User: The target is an arrestin-like N-terminal domain-containing protein from Euzebya, possibly just one domain of it.

Target sequence: MIVLETDRRVAVVGDVVRARASWQHDKAPKEVRVELRWYTEGRGTRNRGVVDRVVHTADAGPIPPVFEAVLTVPREGPVTYDGSMIRIRWEVHATVDVAWARDPDQSVPLVVRPGVAEDG

Starting minibinder sequence: MSEKKKELYELLELLKRQMPKDKEFDKKYKKIKKEIDDIPEDASEKDFVRLLEKINSLMEEFMGYDFEEQ

Predicted structure:
């Protein structure tokens, strides 16, 4: 079981998103990945991108049961869009890779907005 | 203008805002925009989805980052 938390649910392009994954499982994981992703929903061919990834492997010993990741929203790329035909969604996604079993995963949604200075 | 046509313009302009400094992107953007201009208001849903697919391809080509391990 994975618990995934983020320090924000709304970000502007260029922002940093801090994620914390904690997990409990009978088997020691080989790898833990935390990814910043976007994907499309609705009509047309589904499209997605992984724009940032932090990986911790068990090369030097057991992976701790708590894993923190710092992810950057790129300045160039799609932003959240809520159209009738197509929607663009963002998420932080954690995967715990365990041998001989389905990999547990969890996602937290994120709203990404274009960079705009507020003028009053 | 139909809501679907408006959505295609909105999405395309959003991508343009996020990618203004690429000559190849600009060329493809202008071509797609002209195709949207030319779509009739009574076009079928398939016609709108076809143009949506072109915008998806543009997004994938210029904005689809996939962190494949090397």
């Amino acid at each position: 079981m994975i618990v995934l938390e983020t320090d924000r649910r709304v970000a502007v392009v260029g922002d940093v998103v801090r994620a914390r994954a904690s997990w409990q499982h009978d088997k020691a994981p080989k790898e833990v990945r935390v990814e910043l992703r976007w994907y499309t929903e609705g009509r047309g061919t589904r499209n997605r991108g992984v724009v940032d990834r932090v990986v911790h492997t068990a090369d030097a010993g057991p992976i701790p049961p708590v894993f923190e990741a710092v992810l950057t929203v790129p300045r160039e790329g799609p932003v959240t869009y809520d159209g009738s035909m197509i929607r663009i969604r963002w998420e932080v996604h954690a995967t715990v890779d365990v041998a001989w079993a389905r990999d547990p995963d969890q996602s937290v949604p994120l709203v990404v907005r274009p960079g705009v200075a507020e003028d009053g | 203008m139909s809501e679907k046509k408006k959505e295609l313009y909105e999405l395309l302009e959003l991508l343009k805002r996020q990618m203004p400094k690429d000559k190849e992107f600009d060329k493809k953007y202008k071509k797609i925009k002209k195709e949207i201009d030319d779509i009739p208001e009574d076009a079928s849903e398939k016609d709108f989805v076809r143009l949506l697919e072109k915008i998806n391809s543009l997004m994938e080509e210029f904005m689809g980052y996939d962190f494949e391990e090397q």

Where do they meet?

Model: Binder helix 1 lies along target V79, Y81 and the G83 to I86 loop. Helix 3 covers target R43 to N47 and reaches W38 and P78, while the binder's tail follows the target's V50 to R53 strand. All structures and binding changes here are computed predictions, unconfirmed by measurement. Mutations are always in the binder, and each variant is compared with the parent, the best design so far.

User: What do P20K and Y65P do? Loop residue P20 has no stable contact; Y65 packs on target V51 and hydrogen-bonds to V50, backbone to backbone.

Model: Predicted affinity is higher, and this becomes the parent. K20 meets target E76, plausibly helped by opposite charges. P65 lacks an amide hydrogen and only grazes R48 to V50, so its contacts explain little.

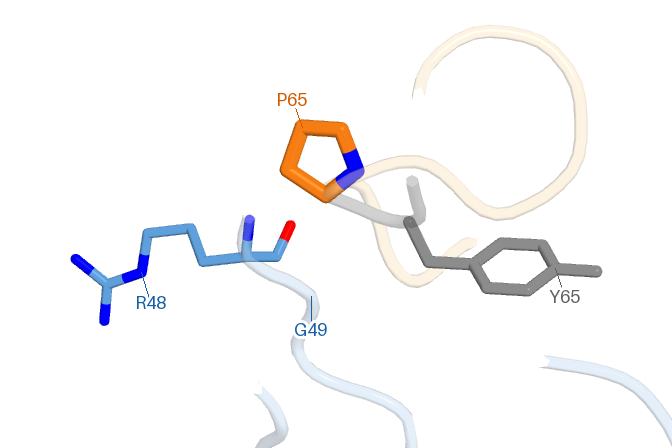
Y65P near target R48 and G49, old binder overlaid on the new pose, with the old side chain gray, the new orange and the target blue. Throughout, dashed lines are the polar contacts of just the one model drawn; the text follows the consensus of the predictions, so the two can differ.

User: And M19L with N56K? M19 makes no lasting contact, while N56 hydrogen-bonds to target T45 and N47.

Model: This variant is predicted to bind more tightly, so both mutations carry forward. L19 merely brushes G77. K56 bonds to both of asparagine's partners and packs on N47 and I86, while binder E60 also engages N47. Lysine's reach may help.

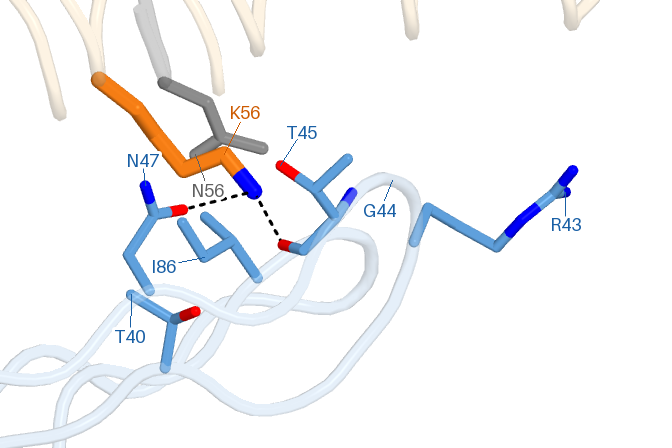
N56K among target T45, N47 and I86.

User: What about R17V and D66I? R17 rests on target P114 and bonds to the G115 backbone; D66 touches P74.

Model: Predicted binding is much weaker, so the parent stays. V17 loses contact, and I66 gains a backbone bond with V50. Binder Q18 and G64 lose their backbone bonds to G77 and E76, suggesting a wider disturbance.

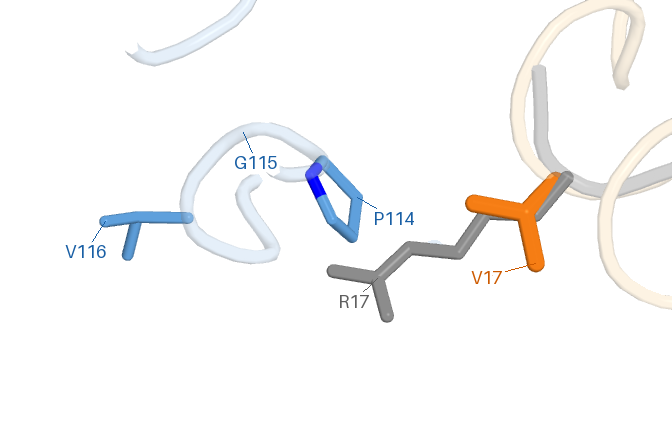
R17V beside target P114 and G115.

User: How about Q18H and K20E? Q18 bonds to the target's R75 and G77 backbone and packs on V79 and P114; K20 touches E76.

Model: The predicted effect is strongly negative. H18 keeps R75 and P114 and reaches V13 and E76, but loses G77 and V79. E20 disengages, possibly repelled by E76.

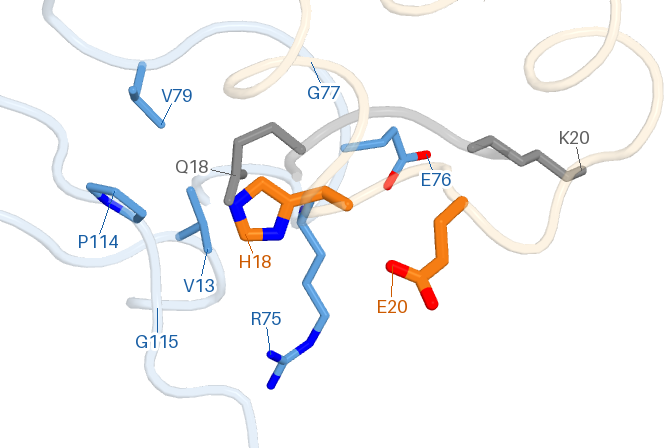
Q18H and K20E near target R75, E76 and V79.

User: And R17N with F67H? R17 holds target P114 and G115; F67 lies against W38, V51, P74, G77 and P78.

Model: Predicted affinity is about unchanged, and the parent is kept. N17 has no stable partner and H67 touches only D52. The contacts don't explain this tolerance, but neither original side chain seems indispensable here.

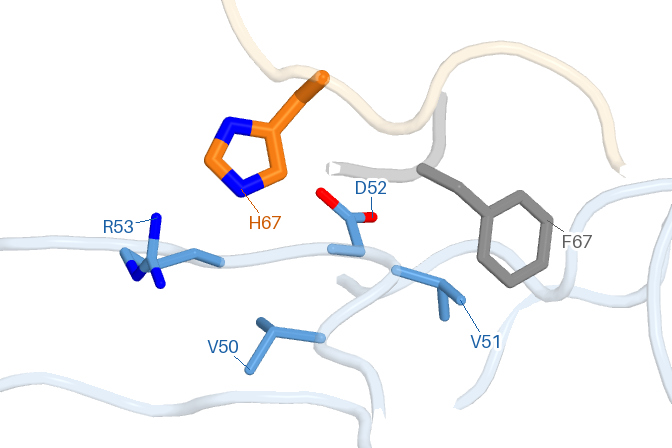
F67H by target V50 to R53, old binder overlaid on the new pose.

User: What happens with E53D and D66Y? E53 packs on target G44 and T45 and hydrogen-bonds to T45; D66 touches P74.

Model: The pair is predicted to improve binding and becomes the parent. D53 keeps glutamate's contacts, and Y66 lies on V51. Binder F67 adds V50 and D52, while K56 trades its N47 bond for one to the R43 backbone. Covering the strand's valines may help, though neither mutation is isolated.

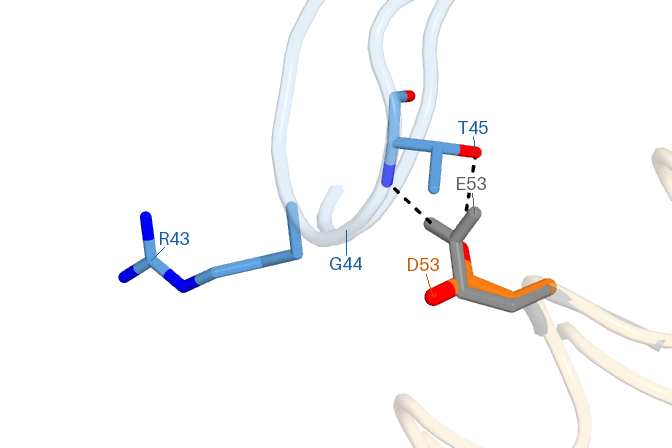
E53D beside target G44 and T45.

User: Consider R17E and E45L. R17 contacts target P114 and G115, and E45 forms a salt bridge with R43.

Model: Predicted affinity is far lower. E17 finds no partner, and L45 only skims R43 and M85. Leucine cannot pair with arginine's charge, a likely part of the cost.

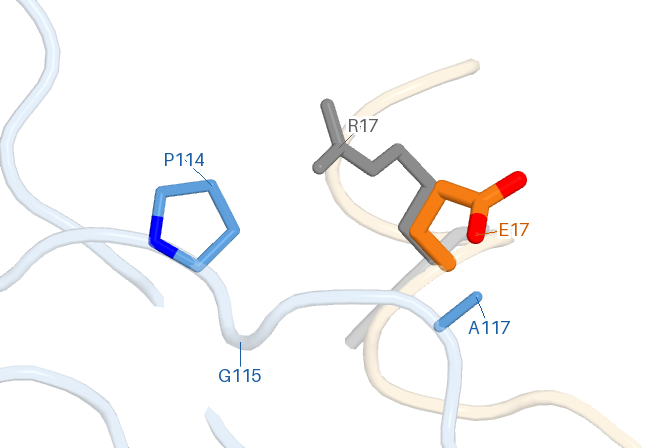
R17E near target P114, G115 and A117.

User: And L52V with F67E? L52 packs on target R43 and I86; F67 now covers V50 to R53, with a backbone bond to V50.

Model: Together they are predicted to impair binding. V52 trades R43 for M85. E67 keeps the backbone bond and forms a salt bridge with R53, which apparently cannot offset the lost packing.

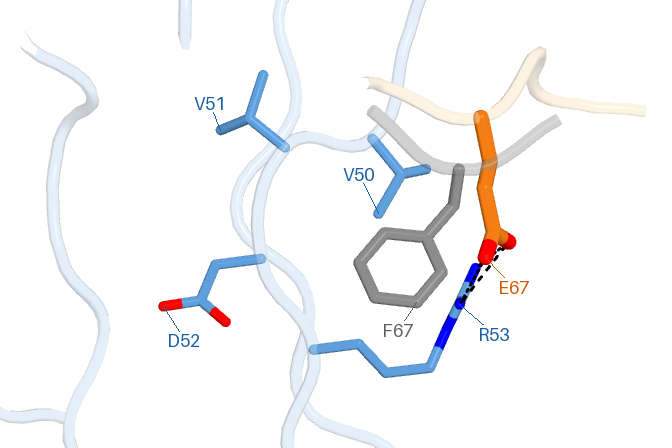
F67E along target V50 to R53.

User: What of K20P and Y66D? K20 touches target E76, and Y66 covers V51.

Model: Predicted binding is much weaker. Neither restored residue holds a contact, and binder F67 loses its V50 bond. Both ends of the E76-to-strand region probably loosen.

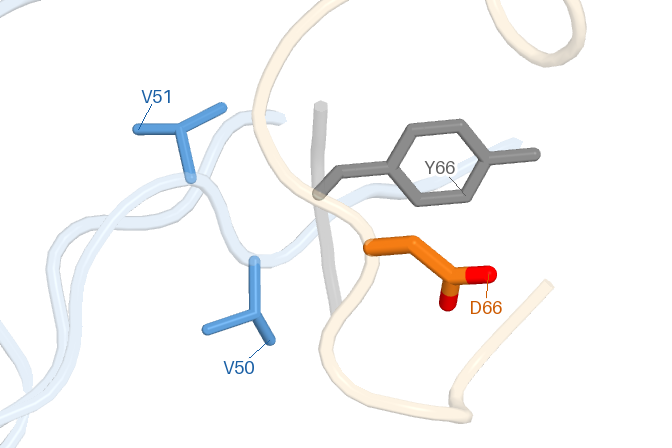
Y66D beside target V50 and V51.

User: How do E7L and G64N fare? E7 hydrogen-bonds to the target's S84, M85 and I86 backbone and the S84 side chain; G64 bonds to the E76 backbone.

Model: The variant is predicted to bind far more weakly. L7 just grazes the loop, and N64 moves to G49 and V50. A carboxylate suits a loop offering backbone amides, so losing that network is probably costly.

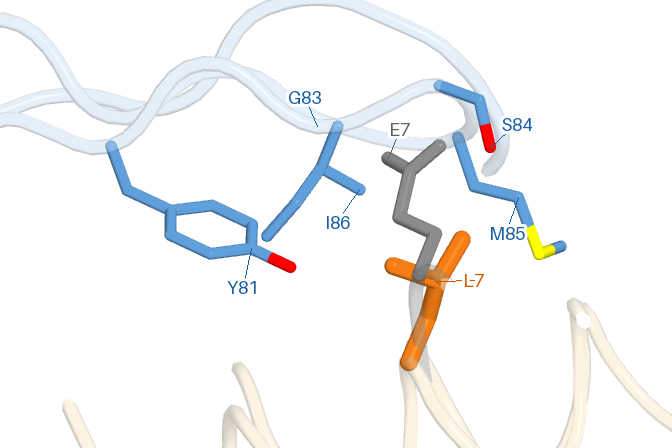
E7L at target Y81 and G83 to I86.

User: And K4R with K20S? K4 leans on target M85, K20 on E76.

Model: Predicted affinity is lower. R4 still packs on M85, while S20 loses E76. Serine's shortness and lack of charge are plausible causes, though helix 1 also loses packing on Y81 and P114.

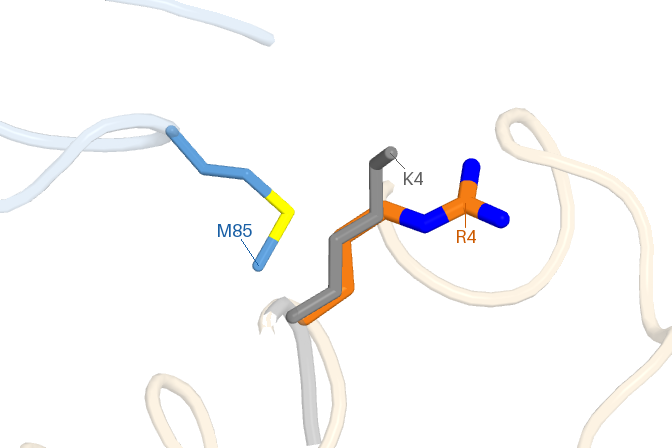
K4R beside target M85.

User: What about E10K and M63N? E10 packs on and hydrogen-bonds to target Y81; M63 sits on W38 and P78.

Model: The predicted effect is negative. K10 keeps the packing without the bond, and N63 leaves W38, only brushing E76 to P78. A small polar side chain likely suits this hydrophobic patch poorly.

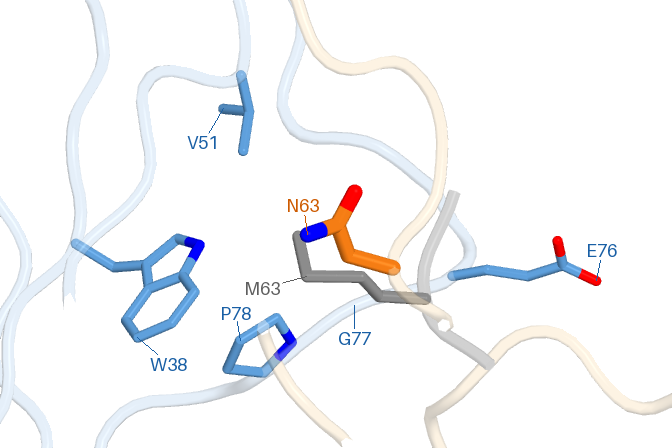
M63N near target W38 and P78.

User: And R17Y with K56H? R17 meets target P114 and G115; K56 bonds to the R43 and T45 backbone and packs on N47 and I86.

Model: These are predicted to impair binding greatly. Y17 bonds to the A117 backbone instead. H56 keeps T45 and I86 but loses R43 and N47, perhaps because a ring cannot reach as lysine does.

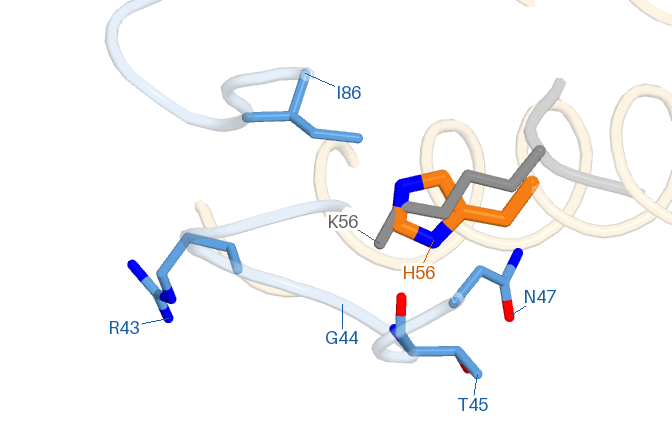
K56H among target R43, T45, N47 and I86.

User: What do L52A and F67A do? L52 contacts target R43 and I86, and F67 spans V50 to R53.

Model: Predicted binding is weaker. A52 retains only I86, and A67 detaches. Lost hydrophobic bulk is the likely reason; since F67H was tolerated in an earlier parent, position 52 may share the cost.

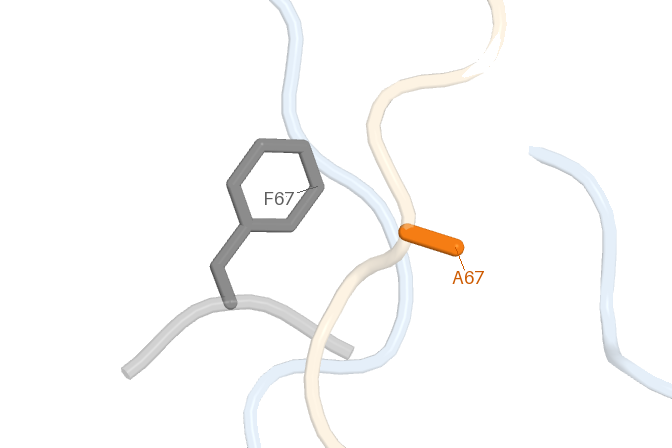
F67A, old binder overlaid on the new pose, with no target residue close enough to draw.

User: How about D53N and E60S? D53 engages target G44 and T45; E60 packs on and hydrogen-bonds to N47.

Model: The variant is predicted to bind more weakly. N53 keeps aspartate's contacts, whereas S60 hardly reaches N47. The lost bond could matter, as could removing negative charge near the target's arginines.

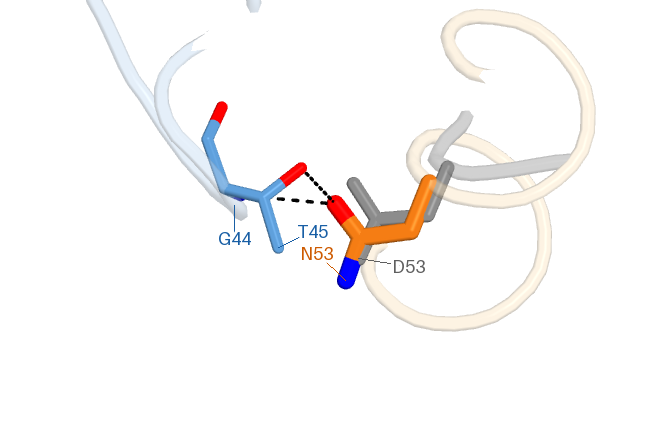
D53N beside target G44 and T45.

User: And M59Y with E60Q? M59 lies on target W38 and P78, E60 on N47.

Model: Predicted affinity is much lower. Y59 trades W38 for I88, and Q60 keeps the N47 bond without the packing. Binder K20 also leaves E76, so the rigid ring may be shifting the fit.

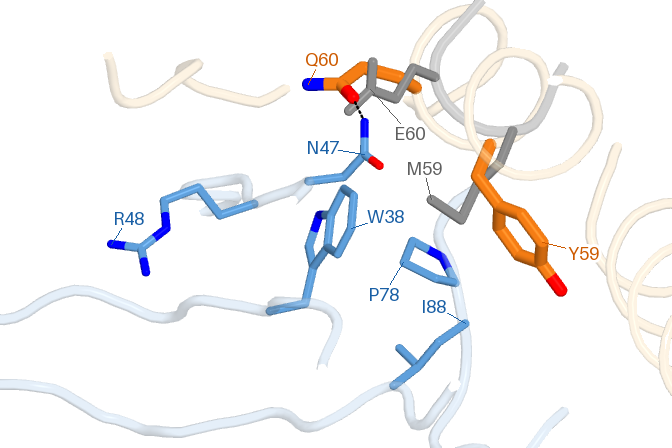
M59Y and E60Q near target W38, N47, P78 and I88.

User: What about K20P and K56L? K20 touches target E76; K56 bonds to the R43 and T45 backbone.

Model: The predicted effect is negative. P20 loses contact. L56 packs on G44 and I86, but its side chain cannot donate hydrogen bonds, which this loop's carbonyls probably favor.

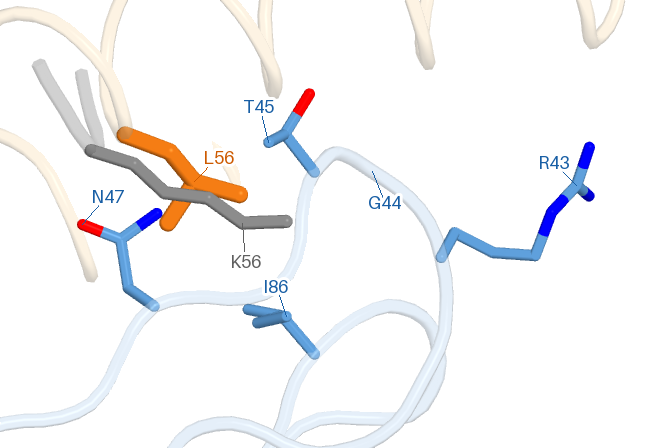
K56L by target G44, T45 and I86.

User: And Q18N with K56N? Q18 engages target R75, G77, V79 and P114; K56 spans R43, T45, N47 and I86.

Model: Predicted binding is weaker. N18 keeps only G77 and V79, while N56 bonds to T45 and N47 but misses R43 and I86. Both side chains seem too short.

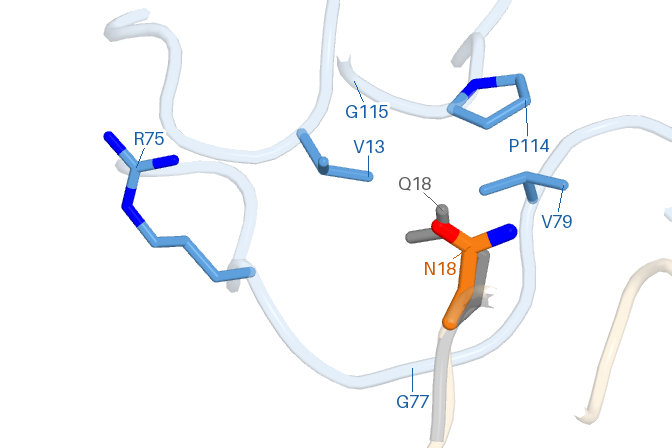
Q18N near target R75, G77, V79 and P114.

User: How do E10I and K56R fare? E10 hydrogen-bonds to target Y81, K56 to the R43 and T45 backbone.

Model: The variant is predicted to bind far more weakly. I10 scarcely contacts Y81. R56 adds a G44 backbone bond, yet binder D53 loses its packing on T45 and a bond to it. Arginine may crowd its neighbor, and the missing Y81 bond may also count.

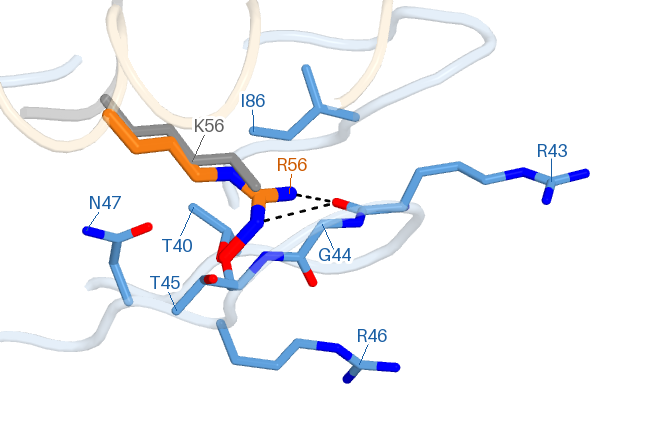
K56R along target R43 to N47.

User: Which design is best overall?

Model: The one carrying M19L, P20K, E53D, N56K, Y65P and D66Y. Its predicted affinity is far higher than the start's, and its modelled interface is confident.

Final sequence: MSEKKKELYELLELLKRQLKKDKEFDKKYKKIKKEIDDIPEDASEKDFVRLLDKIKSLMEEFMGPYFEEQ

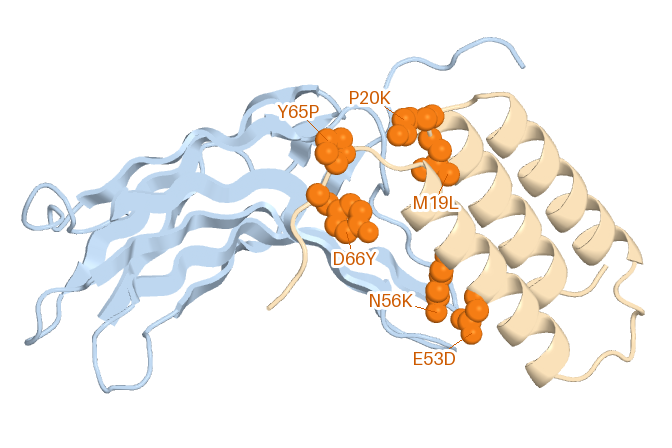
The final complex, target pale blue and binder pale orange, with changed side chains as orange spheres.

User: So what does this target want from a binder?

Model: Mutations came in pairs, so individual preferences are inferred. On helix 1, the predictions favor carboxylates at binder 7 and 10 for the target's S84 to I86 backbone and Y81, leucines against M85, Y81 and V79, and glutamine at 18 for R75. Lysine at 20 suits target E76. R17 is a reasonable choice, though apparently not essential.

On helix 3, they favor acidic residues at 45, 53 and 60, facing target R43, T45 and N47, with leucine at 52 against I86. Lysine at 56 combines backbone hydrogen bonding with packing. Flexible methionines at 59 and 63 suit target W38 and P78, and aromatic rings at 66 and 67 suit the V50 to R53 strand.

The predictions argue against replacing hydrogen-bonding carboxylates with hydrophobic groups, shrinking the packing residues, or exchanging either lysine at 20 or 56, even for a side chain that adds contacts.